The target is a putative small secreted protein from Abyssicoccus albus.

Target sequence: MNKKWIIIGSTVLASLLLTRSVATFIDQEQNELHAFKALKKVKAEFSEYTDAYIIYKTEKESHLGVTQKIYTGEISTDSKRYLFKVNATTLEIISITEQ

Starting nanobody, numbered sequentially along the chain: QVQLVESGGGLVQAGGSLRLSCTASGYTSPASKMAWYRQAPGKERELVAAIYPTGGTYYADSVKGRFTISRDNTKNTVSLQMDSLKPEDTAVYYCNALVVAKRRRMIYDFWGQGTQVTVSS

Backbone model:
């Protein structure tokens, strides 16, 4: 079913919440679920897009002497591509840069 | 290069039926999730139905019992059978695919361009 999702009440939360089959899938792919949440945050910054991807293996990046884990990916509109970086610990968007 | 191509939209009388199809080209692995969304004029795009790799399905309350989502992994096709159509089902219907490419450690999110469904009273 939906969400990360514990299905609550009769209105079953469709987009991230879990049946037993979906819960087993999500448990096996925890890295993917976390990266998927990061991708959702980036997608929320775009009213429309044609495709996106996120690399769910984190990379280490140093900024001002501080090393942090990041997710990277791209999101595309009809005419433009944007590279994004998201802090993998906090899920805060670090940057979205037109390519 | 993956493309999602929708077909099957059109004009139908209330109470009638339509079957939408969406085929993914350029990618042969089963998607982790395939879904149909719709957007009526002046409204936000909403999730209509989804199907997961386990065979589990989701339906919005407004379409339960009338719509059936199915997938054919051998053809990379997802379909939406829409029965007992109502004027409020009028919208552009969009196919969406979420693909986990484990070897490349990537999650892809693809959208089709949409197909119009119009239900006249």
């Amino acid at each position: 079913m939906n969400k990360k999702w514990i299905i609550i009440g009769s209105t079953v939360l469709a987009s991230l919440l879990l049946t037993r089959s979906v819960a087993t899938f999500i448990d096996q792919e925890q890295n993917e679920l976390h990266a998927f949440k990061a991708l959702k945050k980036v997608k929320a910054e775009f009213s429309e897009y044609t495709d996106a991807y996120i690399i769910y293996k984190t990379e280490k990046e140093s900024h001002l002497g501080v090393t942090q884990k990041i997710y990277t990916g791209e999101i595309s509109t009809d005419s433009k591509r944007y590279l994004f970086k998201v802090n993998a610990t906090t899920l805060e968007i670090i940057s979205i840069t037109e390519q | 290069q993956v493309q999602l191509v929708e077909s099957g939209g059109g004009l139908v009388q209330a109470g009638g039926s339509l079957r939408l199809s969406c085929t993914a080209s350029g990618y042969t692995s089963p998607a982790s999730k395939m879904a149909w969304y719709r957007q009526a004029p002046g409204k936000e795009r909403e999730l209509v139905a989804a199907i997961y790799p386990t065979g589990g399905t989701y339906y919005a309350d407004s379409v339960k019992g009338r719509f059936t989502i199915s997938r054919d992994n051998t053809k990379n096709t997802v379909s939406l059978q829409m029965d007992s159509l109502k004027p409020e089902d009028t919208a552009v219907y969009y196919c969406n695919a979420l693909v986990v490419a484990k070897r490349r450690r990537m999650i892809y999110d693809f959208w089709g361009q949409g197909t119009q469904v119009t239900v006249s009273s």

All structures and outcomes here are computed predictions, and none has been confirmed by experiment.

The first variant is V100I, in the binder's CDR3 loop, where Val100 only grazes the target's Glu32 and Tyr56. In its presence, predicted binding appears unaffected. The longer isoleucine reaches the target's Phe25, but this contact seems to add little, and the starting design remains the incumbent.

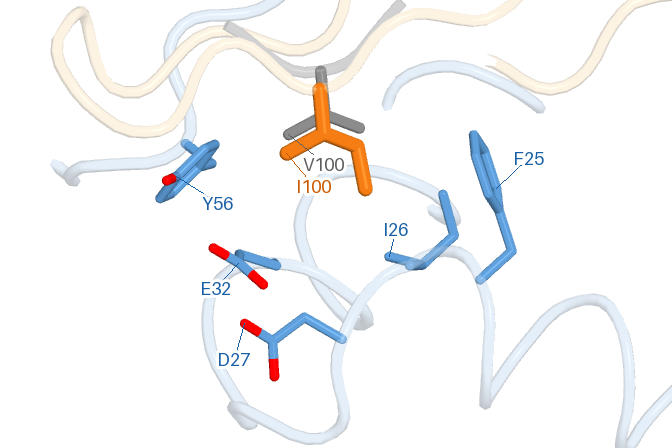
V100I near the target's Phe25, Glu32 and Tyr56, with the old side chain in gray, the new one in orange and target residues in blue. These views use one predicted model apiece and draw its polar contacts as dashes; some don't hold up in repeat predictions, and the text doesn't count them.

I107T/Y108M changes two CDR3 neighbors. Ile107 rests against the target's Glu32, Phe36, Ile54 and Tyr56 and shares a backbone hydrogen bond with Ile54, while Tyr108 lies against Tyr53. For this binder, the pair is predicted to hinder binding severely. No reliable complex emerges. A smaller, more polar threonine may fill the largely hydrophobic site poorly, though the two mutations cannot be judged separately.

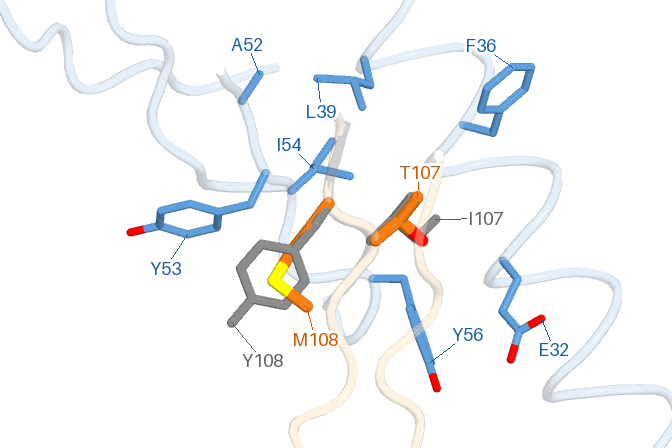
I107T/Y108M with the target's Glu32, Phe36, Tyr53, Ile54 and Tyr56.

Y58T lies in CDR2, where the binder's Tyr58 makes no consistent contact with the target. After this mutation, the binder is expected to bind as before. Threonine finds no lasting partner either, which suggests that the position lies outside the interface.

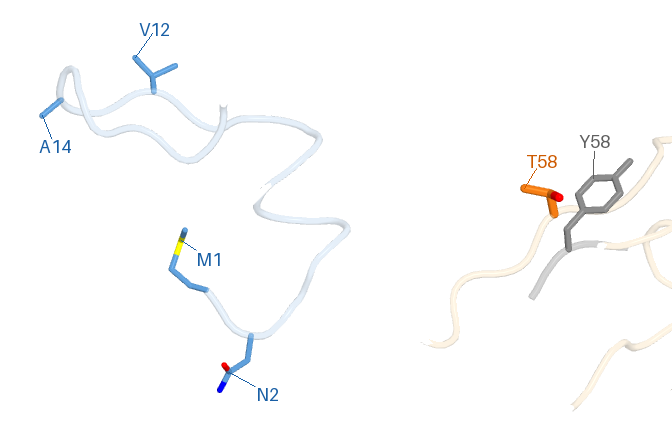
Y58T with the target's Met1, Asn2, Val12 and Ala14.

A101D/Y108A returns to CDR3, where Ala101 brushes the target's Tyr56 and Tyr108 leans on Tyr53. Relative to the incumbent, this variant improves predicted binding, and both mutations are carried forward. Asp101 still only brushes Tyr56, and Ala108 keeps contact with Tyr53, so a large ring appears unnecessary there. The binder's Lys102 also gains a salt bridge to the target's Glu32. The loop may have settled more favorably, but neither mutation can be credited alone.

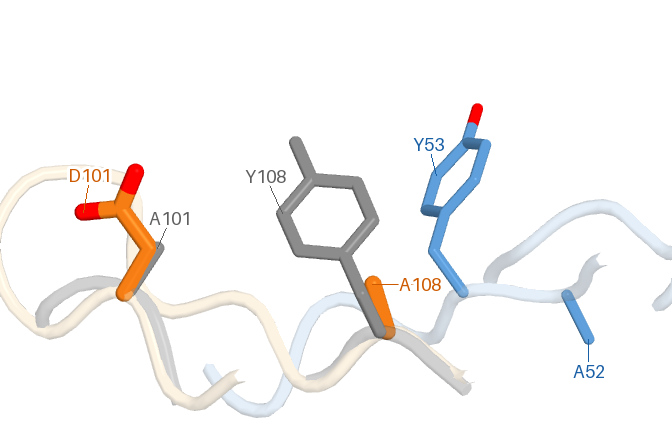
A101D/Y108A with the target's Ala52 and Tyr53.

R105I replaces a CDR3 arginine that pairs its backbone with the target's Tyr56 and lies against both Tyr56 and Lys57, bringing two positive charges close together. For modelled binding, the mutation is inconsequential, and it is not kept. Isoleucine preserves the hydrogen bond and the packing while removing the charge, so relief of that repulsion does not seem sufficient by itself.

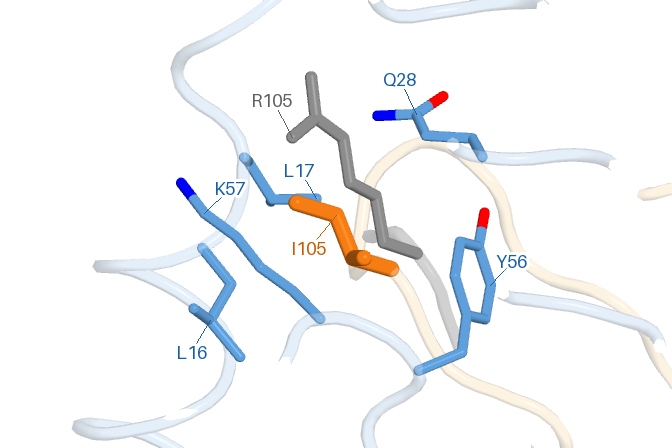
R105I beside the target's Tyr56 and Lys57, with the old binder laid onto the new pose.

M106Y alters the next binder residue, a methionine nestled against the target's Tyr53 and Ile55. With tyrosine present, predicted binding appears diminished. The new side chain loses Tyr53 and only skims Ile54, Ile55 and Tyr56. Flexible methionine probably conforms to this face of the target's strand in a way that a rigid ring cannot.

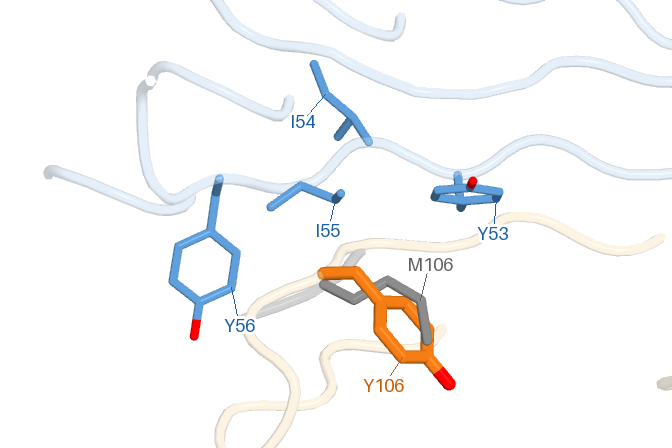
M106Y with the target's Tyr53, Ile54, Ile55 and Tyr56.

K102Y/D109Y exchanges two charged binder residues. Lys102 pairs with the target's Glu32. Asp109 forms a salt bridge with Lys43, packs against and hydrogen-bonds to Tyr49, and makes a backbone hydrogen bond with Ala52. The combination is predicted to hinder binding greatly, and the binder's placement becomes uncertain. Removing two salt bridges at once is a plausible cause, although their shares are unknown.

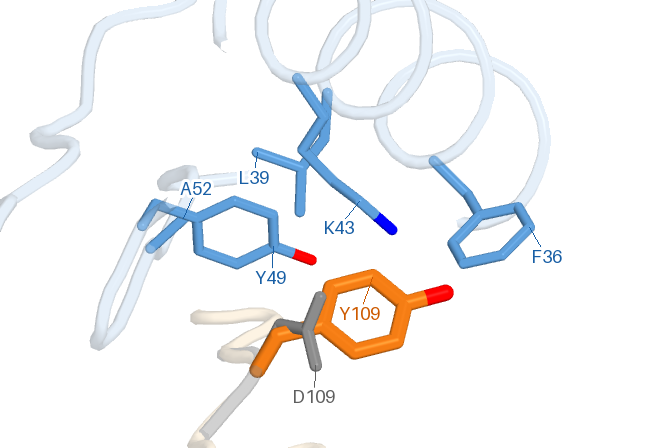
D109Y with the target's Phe36, Leu39, Lys43, Tyr49 and Ala52.

I107D acts alone on the binder isoleucine that sits against the target's Glu32, Phe36 and Tyr56 and pairs with the backbone of Ile54. After this mutation, the binder is expected to bind far more loosely. No trustworthy arrangement is found. Aspartate would be costly to strip of water among aromatic rings and could repel Glu32. Together with the threonine-containing variant, this points to a need for nonpolar bulk.

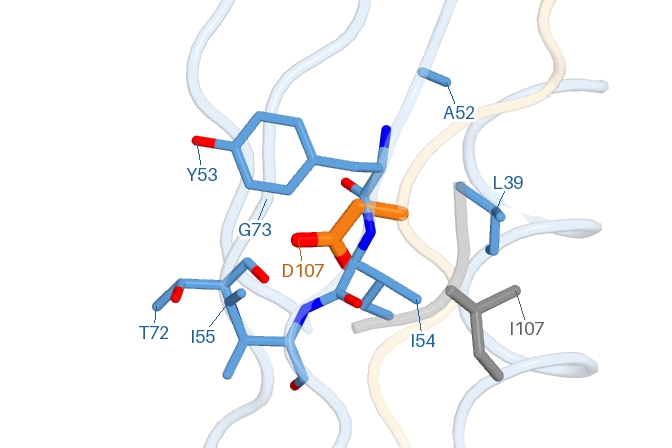
I107D near the target's Leu39, Ala52, Tyr53, Ile54 and Ile55, with the variant laid onto the earlier design's pose.

K102L substitutes the binder lysine that forms a salt bridge with the target's Glu32. Its computed effect, relative to the incumbent, is to reduce binding. Leucine makes only glancing contact with Gln28, Glu32 and Tyr56, apparently giving up the charge pair without gaining useful packing.

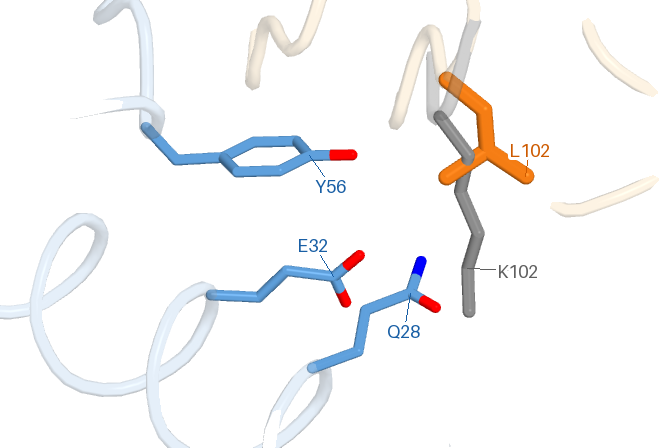
K102L with the target's Gln28, Glu32 and Tyr56.

D109S changes only the binder aspartate that engages the target's Lys43, Tyr49 and Ala52. For predicted binding, it is very harmful, leaving no well-defined complex. Serine can form hydrogen bonds, but it is shorter and uncharged. Because no other residue changes, the result suggests that the carboxylate directed at Lys43 and Tyr49 is a principal anchor.

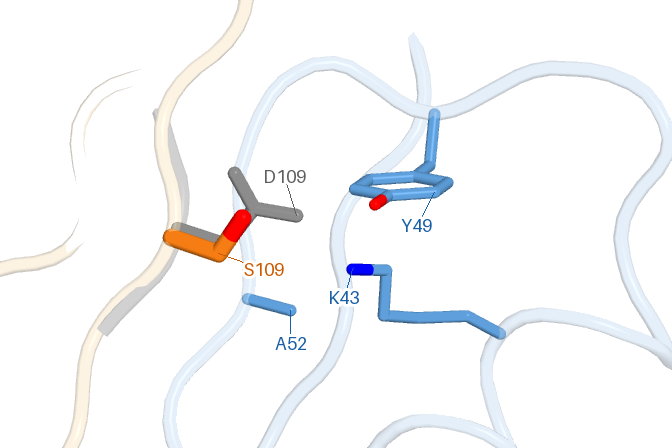
D109S with the target's Lys43, Tyr49 and Ala52.

F110R sits near the end of CDR3, where Phe110 lies against the target's Asp51. In the presence of arginine, modelled binding appears unchanged, and phenylalanine stays. Arg110 retains the packing and adds a salt bridge to Asp51. That pair may simply repay the cost of displacing water from the two charges.

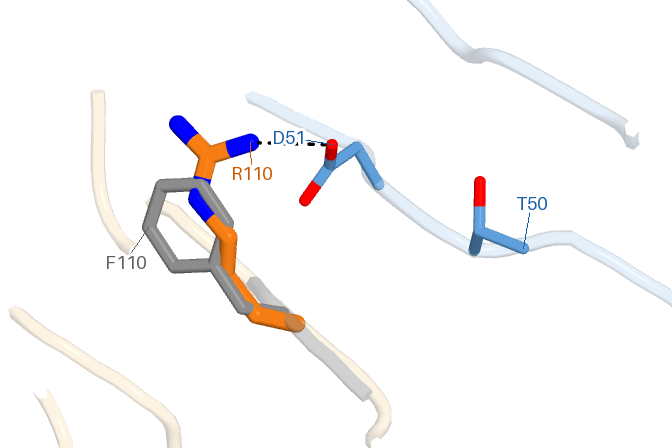
F110R with the target's Thr50 and Asp51.

R105F revisits the binder arginine that lies along the target's Tyr56 and Lys57 and shares a backbone hydrogen bond with Tyr56. For this binder, phenylalanine is predicted to help binding, and the variant becomes the incumbent. The pose shifts, but the hydrogen bond and both packing partners remain. Since isoleucine also removed the charge and brought no gain, the advantage probably comes from the ring, whose broad face suits a tyrosine and the hydrocarbon stem of a lysine.

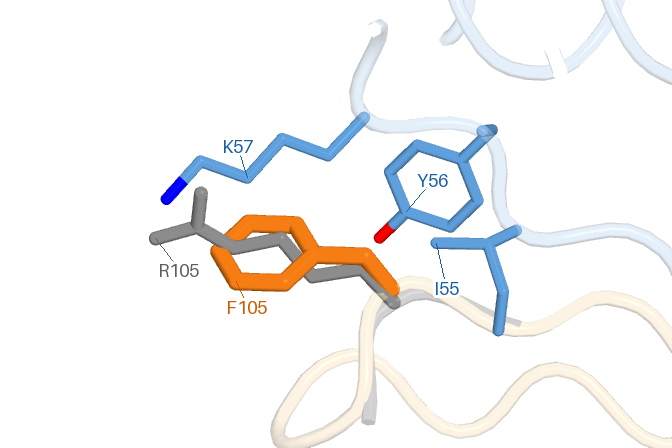
R105F with the target's Ile55, Tyr56 and Lys57, the old binder laid onto the new pose.

A108P replaces the binder alanine that touches the target's Tyr53. After this mutation, the binder is expected to bind much more loosely. The pose moves, and proline scarcely reaches Ala52 or Tyr53. The binder's Val100 and Asp109 gain some packing, but Lys102 loses its salt bridge, Met106 leaves the target's Ile55, and Phe110 leaves Asp51. Position 108 lies between two residues that pair with the target's backbone, so proline's constrained ring probably distorts this strand-like stretch.

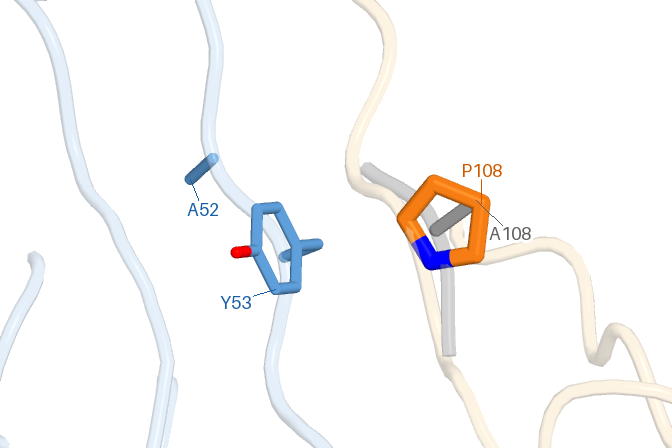
A108P with the target's Ala52 and Tyr53, the old binder laid onto the new pose.

D109E adds one methylene to the binder acid that contacts the target's Lys43, Tyr49 and Ala52. The variant improves computed binding over the incumbent and takes its place. The pose shifts, while glutamate keeps the salt bridge, both hydrogen bonds and the packing against Tyr49. The contacts alone do not explain the gain, though the extra reach may let the same interactions form with less strain.

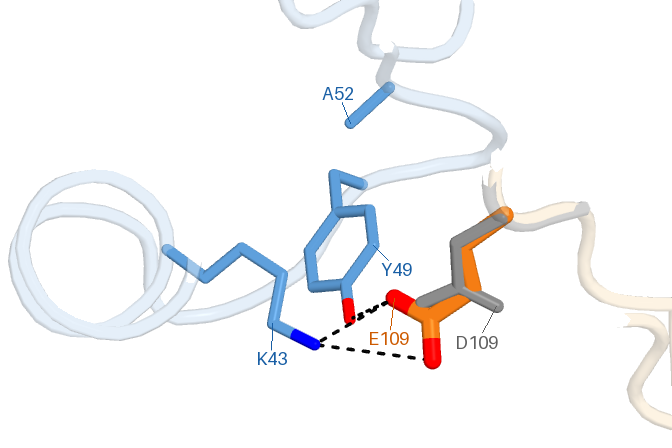
D109E with the target's Lys43, Tyr49 and Ala52.

V100I is now made in the updated binder, whose Val100 still lies at the fringe of the target's Glu32 and Tyr56. For predicted binding, the mutation is again inconsequential, and valine is retained. This time isoleucine merely grazes the same two residues, consistent with a peripheral position.

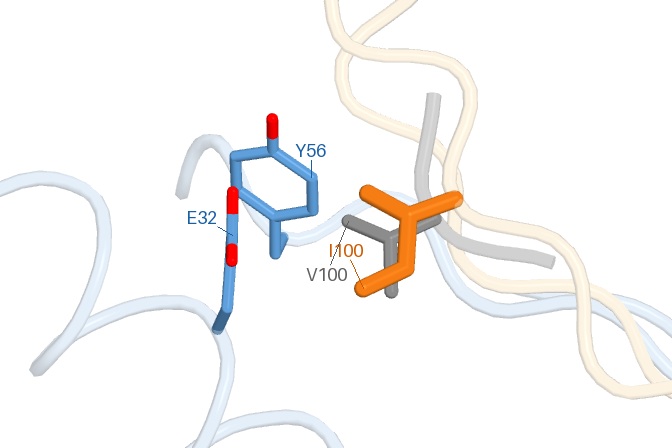
V100I with the target's Glu32 and Tyr56, the old binder laid onto the new pose.

K102R/F105G changes the binder's Lys102, which by now only brushes the target's Glu32 and Tyr56, and Phe105, which lies against Tyr56 and Lys57. With both mutations present, modelled binding appears diminished. Arg102 forms a salt bridge with Glu32 and touches Gln28. Gly105 keeps the backbone hydrogen bond but none of the packing, and the binder's Met106 loses the target's Ile55. The missing ring is the likelier cause, though it is not isolated here.

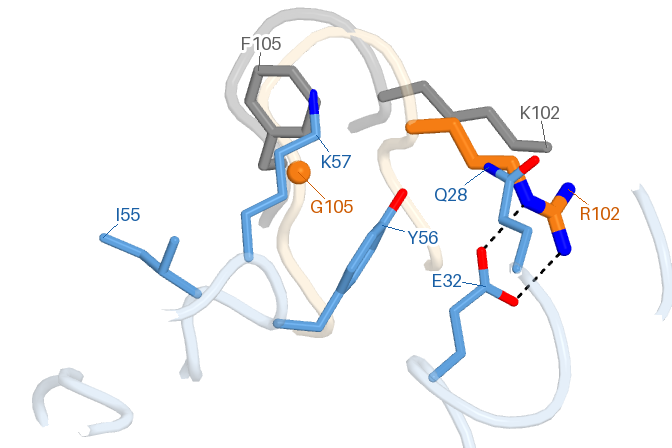
K102R/F105G with the target's Gln28, Glu32, Ile55, Tyr56 and Lys57.

L98I/K102R combines the same substitution of the lightly engaged Lys102 with one at the binder's Leu98, which rests on the target's Phe36. The pair is predicted to be binding-neutral and is not adopted. Ile98 touches Phe25 as well as Phe36, and Arg102 again pairs with Glu32. Unless the two effects cancel, these added contacts are worth little, and the tolerance of arginine strengthens the case against glycine in the preceding variant.

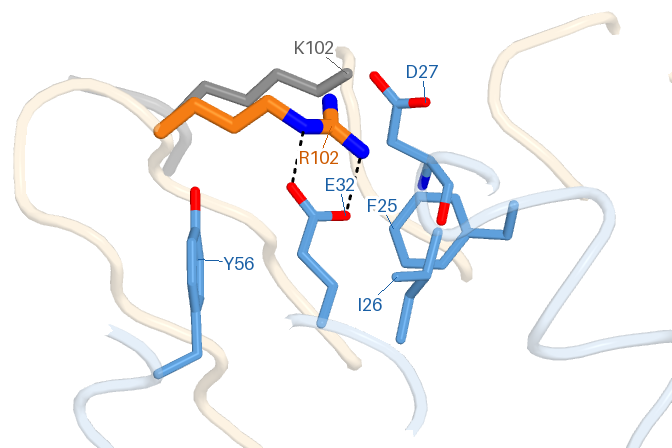
K102R near the target's Phe25, Glu32 and Tyr56, with the old binder laid onto the new pose.

K102H/E109Y alters the binder's Lys102, at the edge of the target's Glu32 and Tyr56, and Glu109, which engages Lys43, Tyr49 and Ala52. After these mutations, the binder is expected to bind far more loosely. His102 hydrogen-bonds to Glu32 and Tyr56. Tyr109 keeps the backbone bond to Ala52 and settles against Phe36, Leu39 and Lys43, but gives up the salt bridge and the contacts with Tyr49. Histidine's share is unknown, but the serine variant suggests that losing the acid is enough to explain the result.

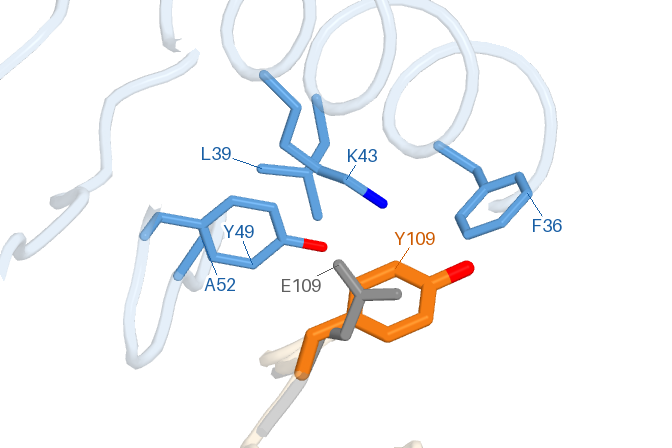
E109Y with the target's Phe36, Leu39, Lys43, Tyr49 and Ala52.

The best design overall carries A101D/R105F/Y108A/D109E. It is predicted to bind far better than the starting nanobody, with a confidently modelled interface.

Final sequence: QVQLVESGGGLVQAGGSLRLSCTASGYTSPASKMAWYRQAPGKERELVAAIYPTGGTYYADSVKGRFTISRDNTKNTVSLQMDSLKPEDTAVYYCNALVVDKRRFMIAEFWGQGTQVTVSS

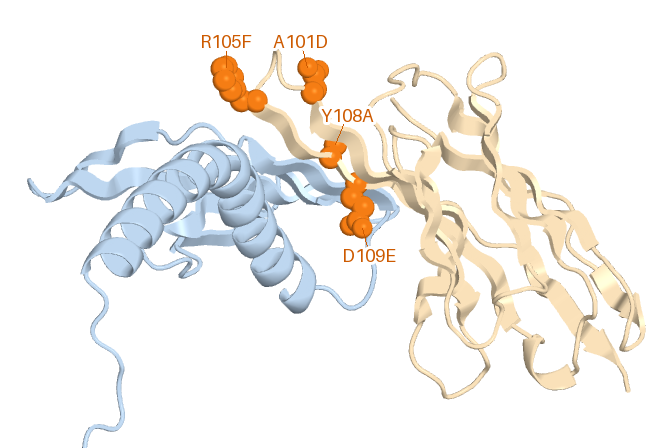
The final complex, with the target in pale blue, the binder in pale orange and the side chains that differ from the start as orange spheres.

The predictions favor a binder that runs an extended CDR3 along the target from Thr50 to Tyr56. Backbone hydrogen bonds join the binder's Phe105, Ile107, Glu109 and framework Trp111 to the target's Tyr56, Ile54, Ala52 and Thr50, respectively. Two side chains appear especially important: an acid at 109, preferably glutamate, for Lys43 and Tyr49, and a bulky nonpolar residue at 107 beside Phe36 and Tyr56.

Around these anchors, the models prefer an aromatic ring at binder position 105 against the target's Tyr56 and Lys57, and flexible methionine at 106 over Tyr53 and Ile55. Alanine suffices at 108. Leu98 covers the target's Phe36, and Trp111 packs against and hydrogen-bonds to Tyr49. A positive residue suits 102, near Glu32, although its salt bridge is not always present, while 58, 100 and 110 tolerate the substitutions tried.

The predictions argue against removing the acid at 109, putting a small polar or acidic residue at 107, or introducing proline at 108, and less strongly against tyrosine at 106, leucine at 102 and probably glycine at 105. Extra contacts at the margins bring little computed benefit and do not appear to compensate for a lost anchor.